Substitutions in a minibinder for a YgjP-like metallopeptidase

The target, a bacterial YgjP-like metallopeptidase domain-containing protein: MLPFGRRALRRWFKKRAAEKIIPRAERFAQSLGVKYNQIQMTDSKFRWGSCSTKDNLNLNWRLIKAPVFVIDYIIVHELTHLIEGNHTPRFWNIVHAQVANMDKAKKWLKENGQLLLSDL

The starting design, a 69-residue minibinder: QDEDDEDDEYEVEGLAAAEENGEYYLVFLAKNLSDPSFIKKNPDAVKYSKKILKIIMKAFGLPLIKIKN

Computed backbone of the complex, before any changes:
Amino acid sequence: MLPFGRRALRRWFKKRAAEKIIPRAERFAQSLGVKYNQIQMTDSKFRWGSCSTKDNLNLNWRLIKAPVFVIDYIIVHELTHLIEGNHTPRFWNIVHAQVANMDKAKKWLKENGQLLLSDL
Amino acid sequence: QDEDDEDDEYEVEGLAAAEENGEYYLVFLAKNLSDPSFIKKNPDAVKYSKKILKIIMKAFGLPLIKIKN
């Protein structure tokens, strides 16, 4: 019972994550003037996202549980790696220009993120 | 295997939060939610702490359903 319920719920969350996150990532990519290869929903217990050398955006499906301003922050953070590879002042200026609530999103993740990453 | 004479597959409409005896769950909504035994028929119920459930409820705008015994 429990393993069946968890698999079905994970599948549901992953579907909702793709449906909500992909269109938002497309809009932010257009605003930033960048192109990514594809978005992959990941199941990492350590990371909210990454950007691969093949320009794949890896985004944790658990993001779907977070408020929209946190989702947007993570999307923009990973897209900005297509422009600036390191977390320089320029990197953060680009992110802040796209996500005005950047500091609120960082705070929310500090307070709630580990809990959501370690659970279904 | 060929004893599967009940098809309990419901069309999933979404999620709801549920409480039964101080325990908190996420459950899949089905078309026939007017059935008071819905939770007992939903094998996909997943237990959560109250704190995590509240976060998920806010993220998806989920109602809380109280289940009587």
């Amino acid at each position: 019972m429990l393993p069946f319920g968890r698999r079905a719920l994970r599948r549901w969350f992953k579907k909702r994550a793709a449906e909500k996150i992909i269109p938002r990532a497309e809009r932010f990519a257009q605003s930033l003037g960048v192109k990514y290869n594809q978005i992959q929903m990941t199941d990492s217990k350590f990371r909210w996202g990454s950007c691969s050398t093949k320009d794949n955006l890896n985004l944790n499906w658990r993001l779907i549980k977070a408020p929209v301003f946190v989702i947007d922050y993570i999307i923009v953070h990973e897209l900005t790696h297509l422009i600036e590879g390191n977390h320089t002042p320029r990197f953060w200026n680009i992110v802040h220009a796209q996500v005005a609530n950047m500091d609120k999103a960082k705070k929310w993740l500090k307070e709630n993120g580990q809990l959501l990453l370690s659970d279904l | 295997q060929d004893e599967d004479d009940e098809d309990d597959e419901y069309e999933v409409e979404g999620l709801a939060a549920a409480e039964e005896n101080g325990e908190y769950y996420l459950v899949f909504l089905a078309k026939n939610l007017s059935d008071p035994s819905f939770i007992k028929k939903n094998p996909d119920a997943v237990k959560y702490s109250k704190k995590i459930l509240k976060i998920i409820m806010k993220a998806f705008g989920l109602p809380l359903i109280k289940i009587k015994n």

The site is mostly helical. Target F4, L9, W12 and F13 form a hydrophobic surface facing the binder's strands, with arginines and a lysine close by. The binder's helix lies against target I64, K65, W108, N112 and L115, and a binder loop meets target L120. All structures and binding effects here come from computation, not measurement.

Each step modifies the running best, initially the starting design. Residues belong to the binder unless marked as the target's.

Problem 1. Strand residue F28 rests on target A8, L9 and W12, while loop residue P43 grazes target F4. Is the F28S/P43G variant a weaker or stronger partner for the target?

Solution. Weaker, the prediction says. G43 still grazes target F4, but S28 makes no lasting contact. Serine is probably too small and polar to cover this hydrophobic patch.

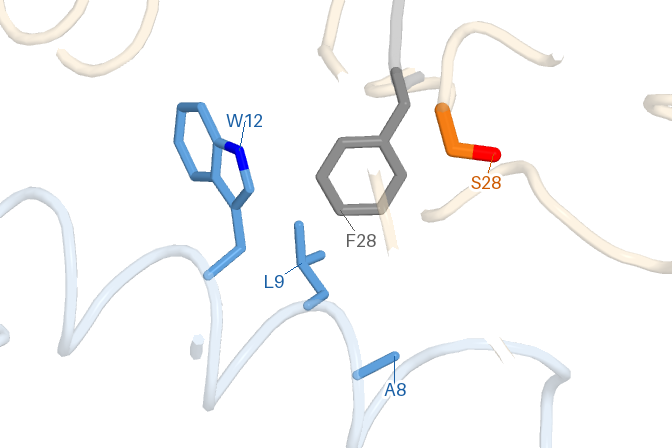
F28S beside target A8, L9 and W12, with the old side chain gray, the new one orange and target residues blue. Throughout, dashed lines are the polar contacts of just the one model drawn; only those that persist from model to model count as bonds in the text.

Problem 2. F28Y/D44W adds a hydroxyl to the same ring and replaces a strand aspartate lying on target F4 and G5. How does this variant bind compared with the running best?

Solution. It is predicted to bind more weakly. Y28 keeps target L9 and hydrogen-bonds to the backbone of target F4, but leaves target A8 and W12. W44 touches target F4. The pose shifts, and the lost packing may outweigh the new bond.

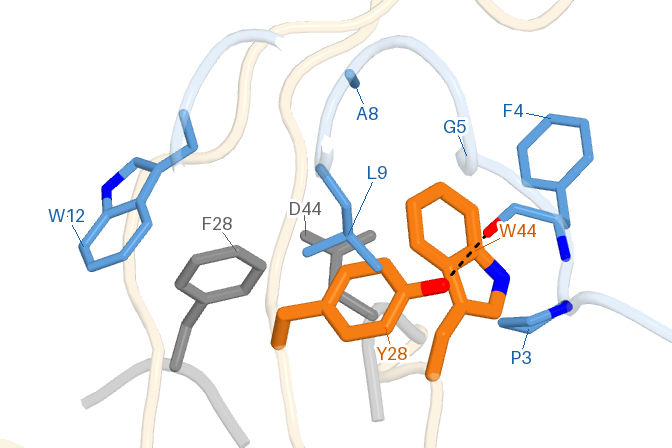
F28Y/D44W with target F4, G5, A8, L9 and W12.

Problem 3. Strand residue L26 contacts target L9 and F13. Loop residue Y48 contacts target L9 and L120, hydrogen-bonding to the latter's backbone. What's the binding verdict on L26E/Y48R?

Solution. Very unfavorable: much weaker predicted binding. No reliable pose emerges, plausibly because both substitutions bring charge to a hydrophobic surface.

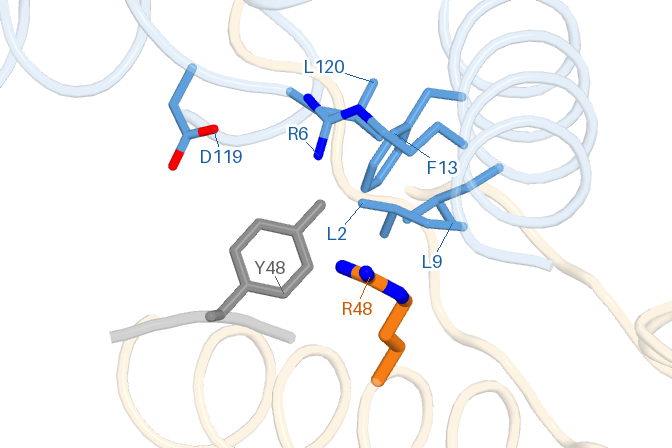
Y48R overlaid on the earlier pose, near target R6, L9, F13 and L120.

Problem 4. Y48F/I55L removes the hydroxyl that bonds to target L120 and reshapes a helix residue touching target W108 and N112. Can it be regarded as beneficial?

Solution. No, it is computed to be detrimental. In a shifted pose, F48 retains only target L9, and L55 only target W108. Reduced packing may be responsible, though neither substitution is tested alone.

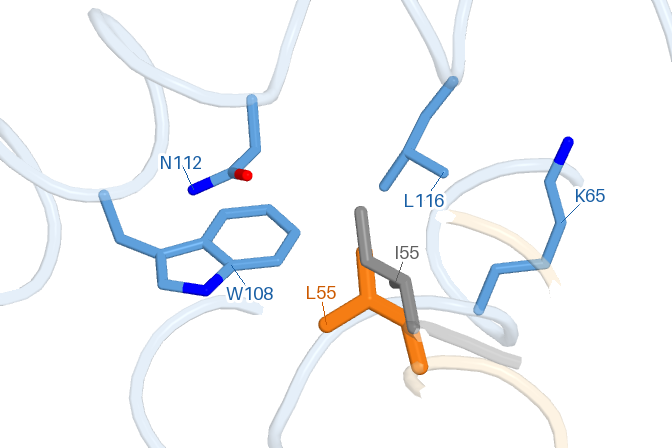
I55L among target K65, W108, N112 and L116.

Problem 5. L26 sits against target L9 and F13, and helix residue I56 against target K65. What happens to binding in the L26I/I56E variant?

Solution. It is expected to go down. E56 forms a salt bridge with target K65, but the pose moves and I26 merely brushes target F13. The charge pair apparently cannot make up for a poorer hydrophobic fit.

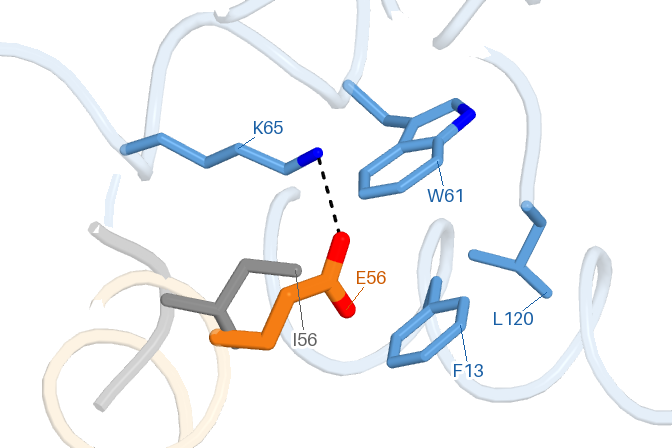
I56E with target F13, W61, K65 and L120.

Problem 6. P43 lightly touches target F4, and Y48 spans target L9 and L120. Is P43W/Y48L a weaker or stronger partner?

Solution. Weaker, as modelled. The binder shifts, W43 finds no stable partner, and L48 reaches only target L120. An aromatic ring at 48 may bridge the two target leucines better.

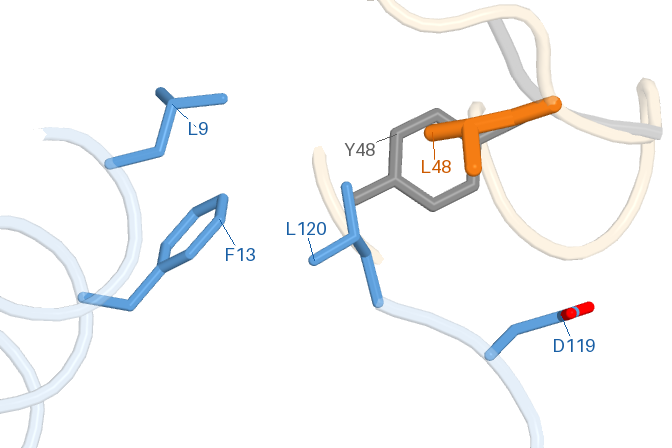
Y48L near target L9, F13, D119 and L120.

Problem 7. L26D/A59V changes the leucine on target L9 and F13 and a helix alanine beside target K65. How does its binding compare with the running best?

Solution. Predicted binding is far weaker, with no dependable pose. This echoes step 3 and suggests that position 26 tolerates a carboxylate poorly, although V59 may contribute.

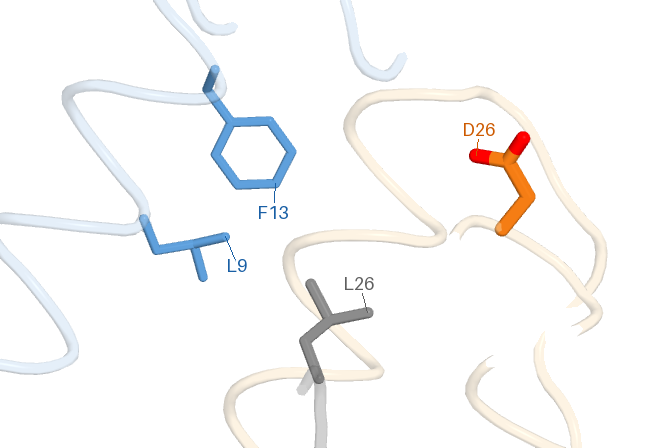
L26D overlaid on the earlier pose, beside target L9 and F13.

Problem 8. Y48 meets target L9 and L120, and helix residue I52 meets target L115. What's the verdict on Y48F/I52M?

Solution. Favorable: stronger predicted binding, making this the running best. The pose adjusts, F48 keeps both leucines, and M52 reaches target L116 as well as L115. Since Y48F also appears in step 4, flexible, nonpolar methionine is a plausible source of the gain, but it is not isolated.

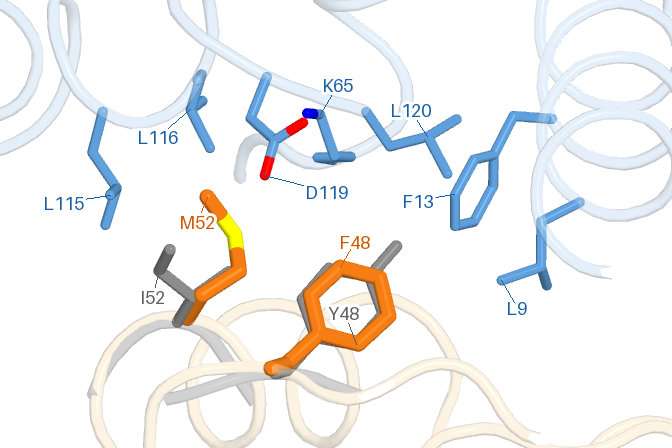
Y48F/I52M with target L9, L115, L116 and L120.

Problem 9. Loop residue E3 has no regular target contact, and D44 now touches only target F4. Can E3K/D44H be regarded as beneficial?

Solution. No, it is predicted to be inconsequential, and it is not kept. H44 stays on target F4. As the pose shifts, D4, E6 and D7 gain contacts while F28 loses target A8 and W12, perhaps an even trade.

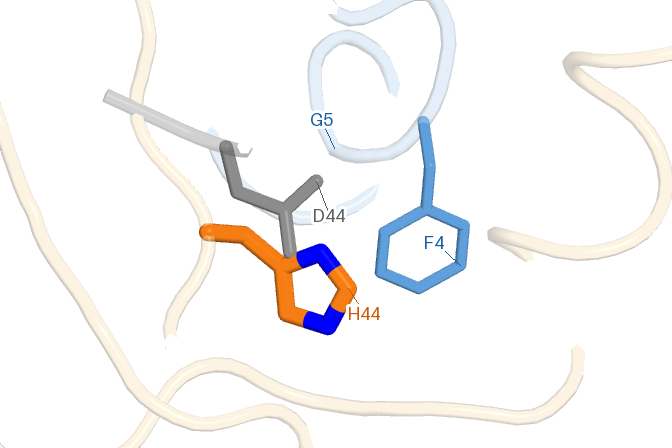
D44H beside target F4 and G5.

Problem 10. In the strands, A16 has no steady target partner, while V46 nestles against target G5, R6 and L9. What happens to binding with A16P/V46I?

Solution. It likely drops sharply, by this prediction. I46 touches target R6, L9 and L120 in a shifted pose, so the contacts hardly explain the loss. Proline, lacking a backbone NH, may disrupt the binder's sheet.

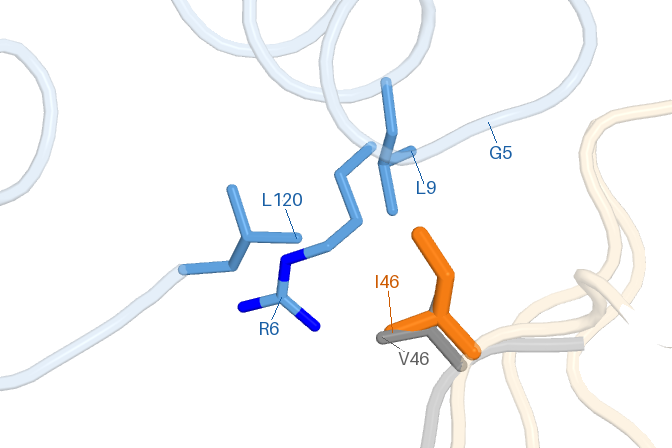
V46I with target G5, R6, L9 and L120.

Problem 11. In the helix, I56 touches target F13, and F60 sits among target W12, F13, R16 and I64. Is I56V/F60Y a weaker or stronger partner?

Solution. Weaker, according to the computation. Both positions keep their partners, and Y60 adds a hydrogen bond to the backbone of target F13. The contacts leave this result unexplained.

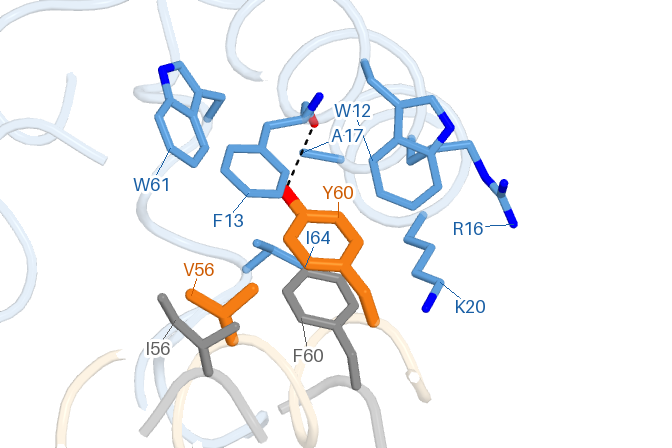
I56V/F60Y among target W12, F13, R16 and I64.

Problem 12. Loop residue E9 makes no lasting target contact, and D44 lies on target F4. How does E9D/D44H bind compared with the running best?

Solution. It is predicted to bind much more tightly and becomes the running best. D9 remains unengaged, H44 and Y10 meet target F4, and salt bridges join E3 to target R10 and D4 to target K14. Step 9 also has D44H, but with lysine at 3, so the benefit may depend on pairing histidine with a suitably acidic loop.

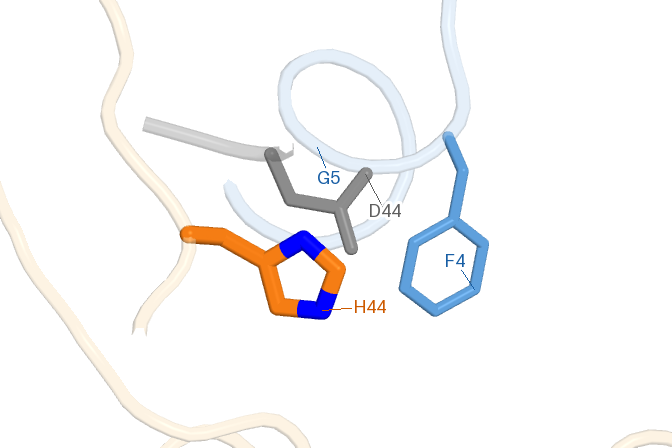
D44H next to target F4 and G5.

Problem 13. Neither strand residue E20 nor loop residue F38 consistently touches the target. What's the verdict on E20K/F38V?

Solution. Unfavorable: weaker modelled binding. Neither new residue engages the target, yet D4 loses its bridge to target K14. The effect seems indirect, perhaps through the fold or added positive charge against a basic site.

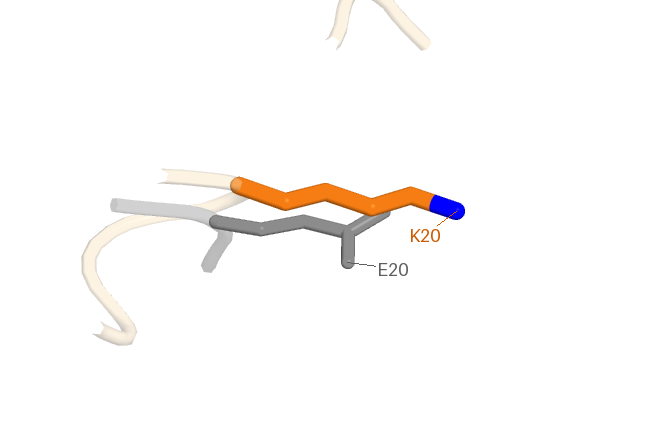
E20K, with no target residue near enough to draw.

Problem 14. E20K/H44D repeats the substitution away from the interface and replaces the histidine on target F4. Can it be regarded as beneficial?

Solution. No, it is predicted to be highly detrimental. K20 stays unengaged, D44 touches target G5 instead of F4, and E3 and D4 lose their salt bridges. The larger drop than in step 13 suggests that H44 matters in this design.

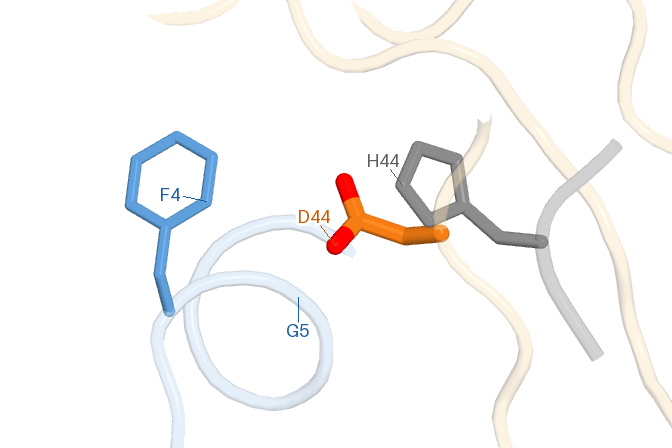
H44D beside target F4 and G5.

Problem 15. A16 lacks a regular target contact, while M52 covers target L115 and L116. What happens to binding with A16G/M52K?

Solution. It is expected to fall steeply. K52 only skims target S118, the pose moves, and the E3 and D4 bridges break. Lysine probably suits the leucine patch poorly, and glycine may loosen the strand.

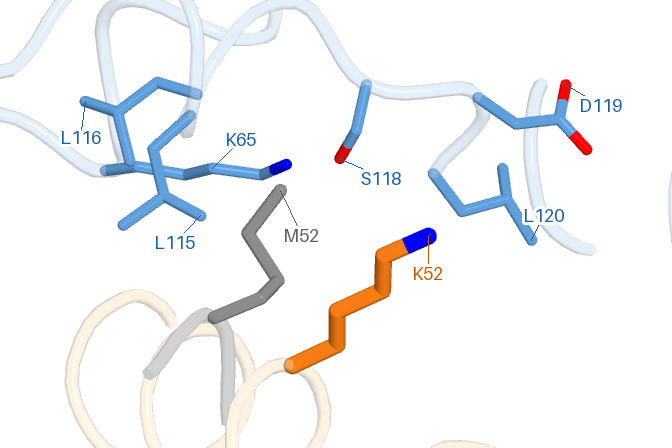
M52K near target L115, L116, S118 and D119.

Problem 16. Loop residue L15 leans on target W12, and M52 on target L115 and L116. Is L15V/M52D a weaker or stronger partner?

Solution. Far weaker, in the prediction. V15 retains target W12, but in the shifted pose D52 leaves the leucines and lies near target D119. Charge repulsion likely compounds the lost packing.

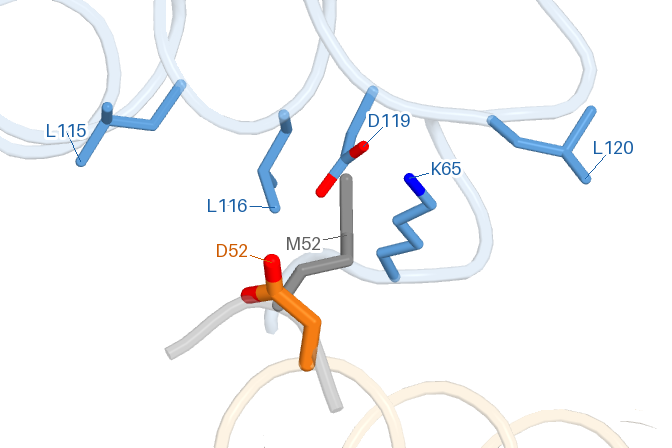
M52D with target L115, L116 and D119.

Problem 17. Loop residue D4 touches target R11 and pairs with target K14, while V46 rests on target G5, R6 and L9. How does D4W/V46D bind compared with the running best?

Solution. Its computed binding is much weaker. D46 forms a salt bridge with target R6, but W4 has no stable contact, and the shifted binder loses L26 and H44 packing. The new bridge seems a poor exchange for the earlier charge pairs and hydrophobic fit.

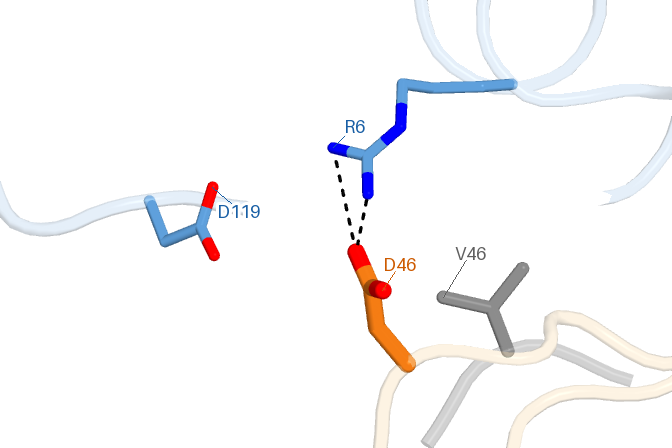
V46D near target R6 and D119, with the old binder overlaid on the new pose.

The overall best comes from step 12. It carries E9D/D44H/Y48F/I52M and is predicted to bind far better than the starting design, with a confidently modelled interface.

Its sequence: QDEDDEDDDYEVEGLAAAEENGEYYLVFLAKNLSDPSFIKKNPHAVKFSKKMLKIIMKAFGLPLIKIKN

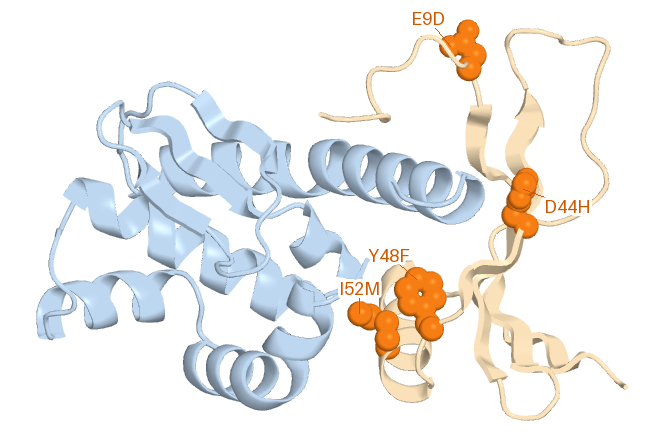
The final complex, with the target pale blue, the binder pale orange and side chains that differ from the start as orange spheres.

The predictions favor a hydrophobic center with an acidic edge. L26, F28, V46 and F48 gather around target L9, with aliphatic side chains at 26 and 46 and aromatic rings at 28 and 48. F60 covers target W12 and F13, and flexible M52 spans target L115 and L116. At the edge, the rings of H44 and Y10 meet target F4, while E3, D4 and E6 pair with target R10, K14 and R7, respectively.

Because the substitutions come in pairs, individual rules remain inferences. The predictions argue against charge at 26, 46, 48 or 52, serine at 28, tyrosine at 28 or 60, proline or glycine at 16, and lysine at 20. They favor keeping the hydrophobic fit over trading it for an extra hydrogen bond or salt bridge.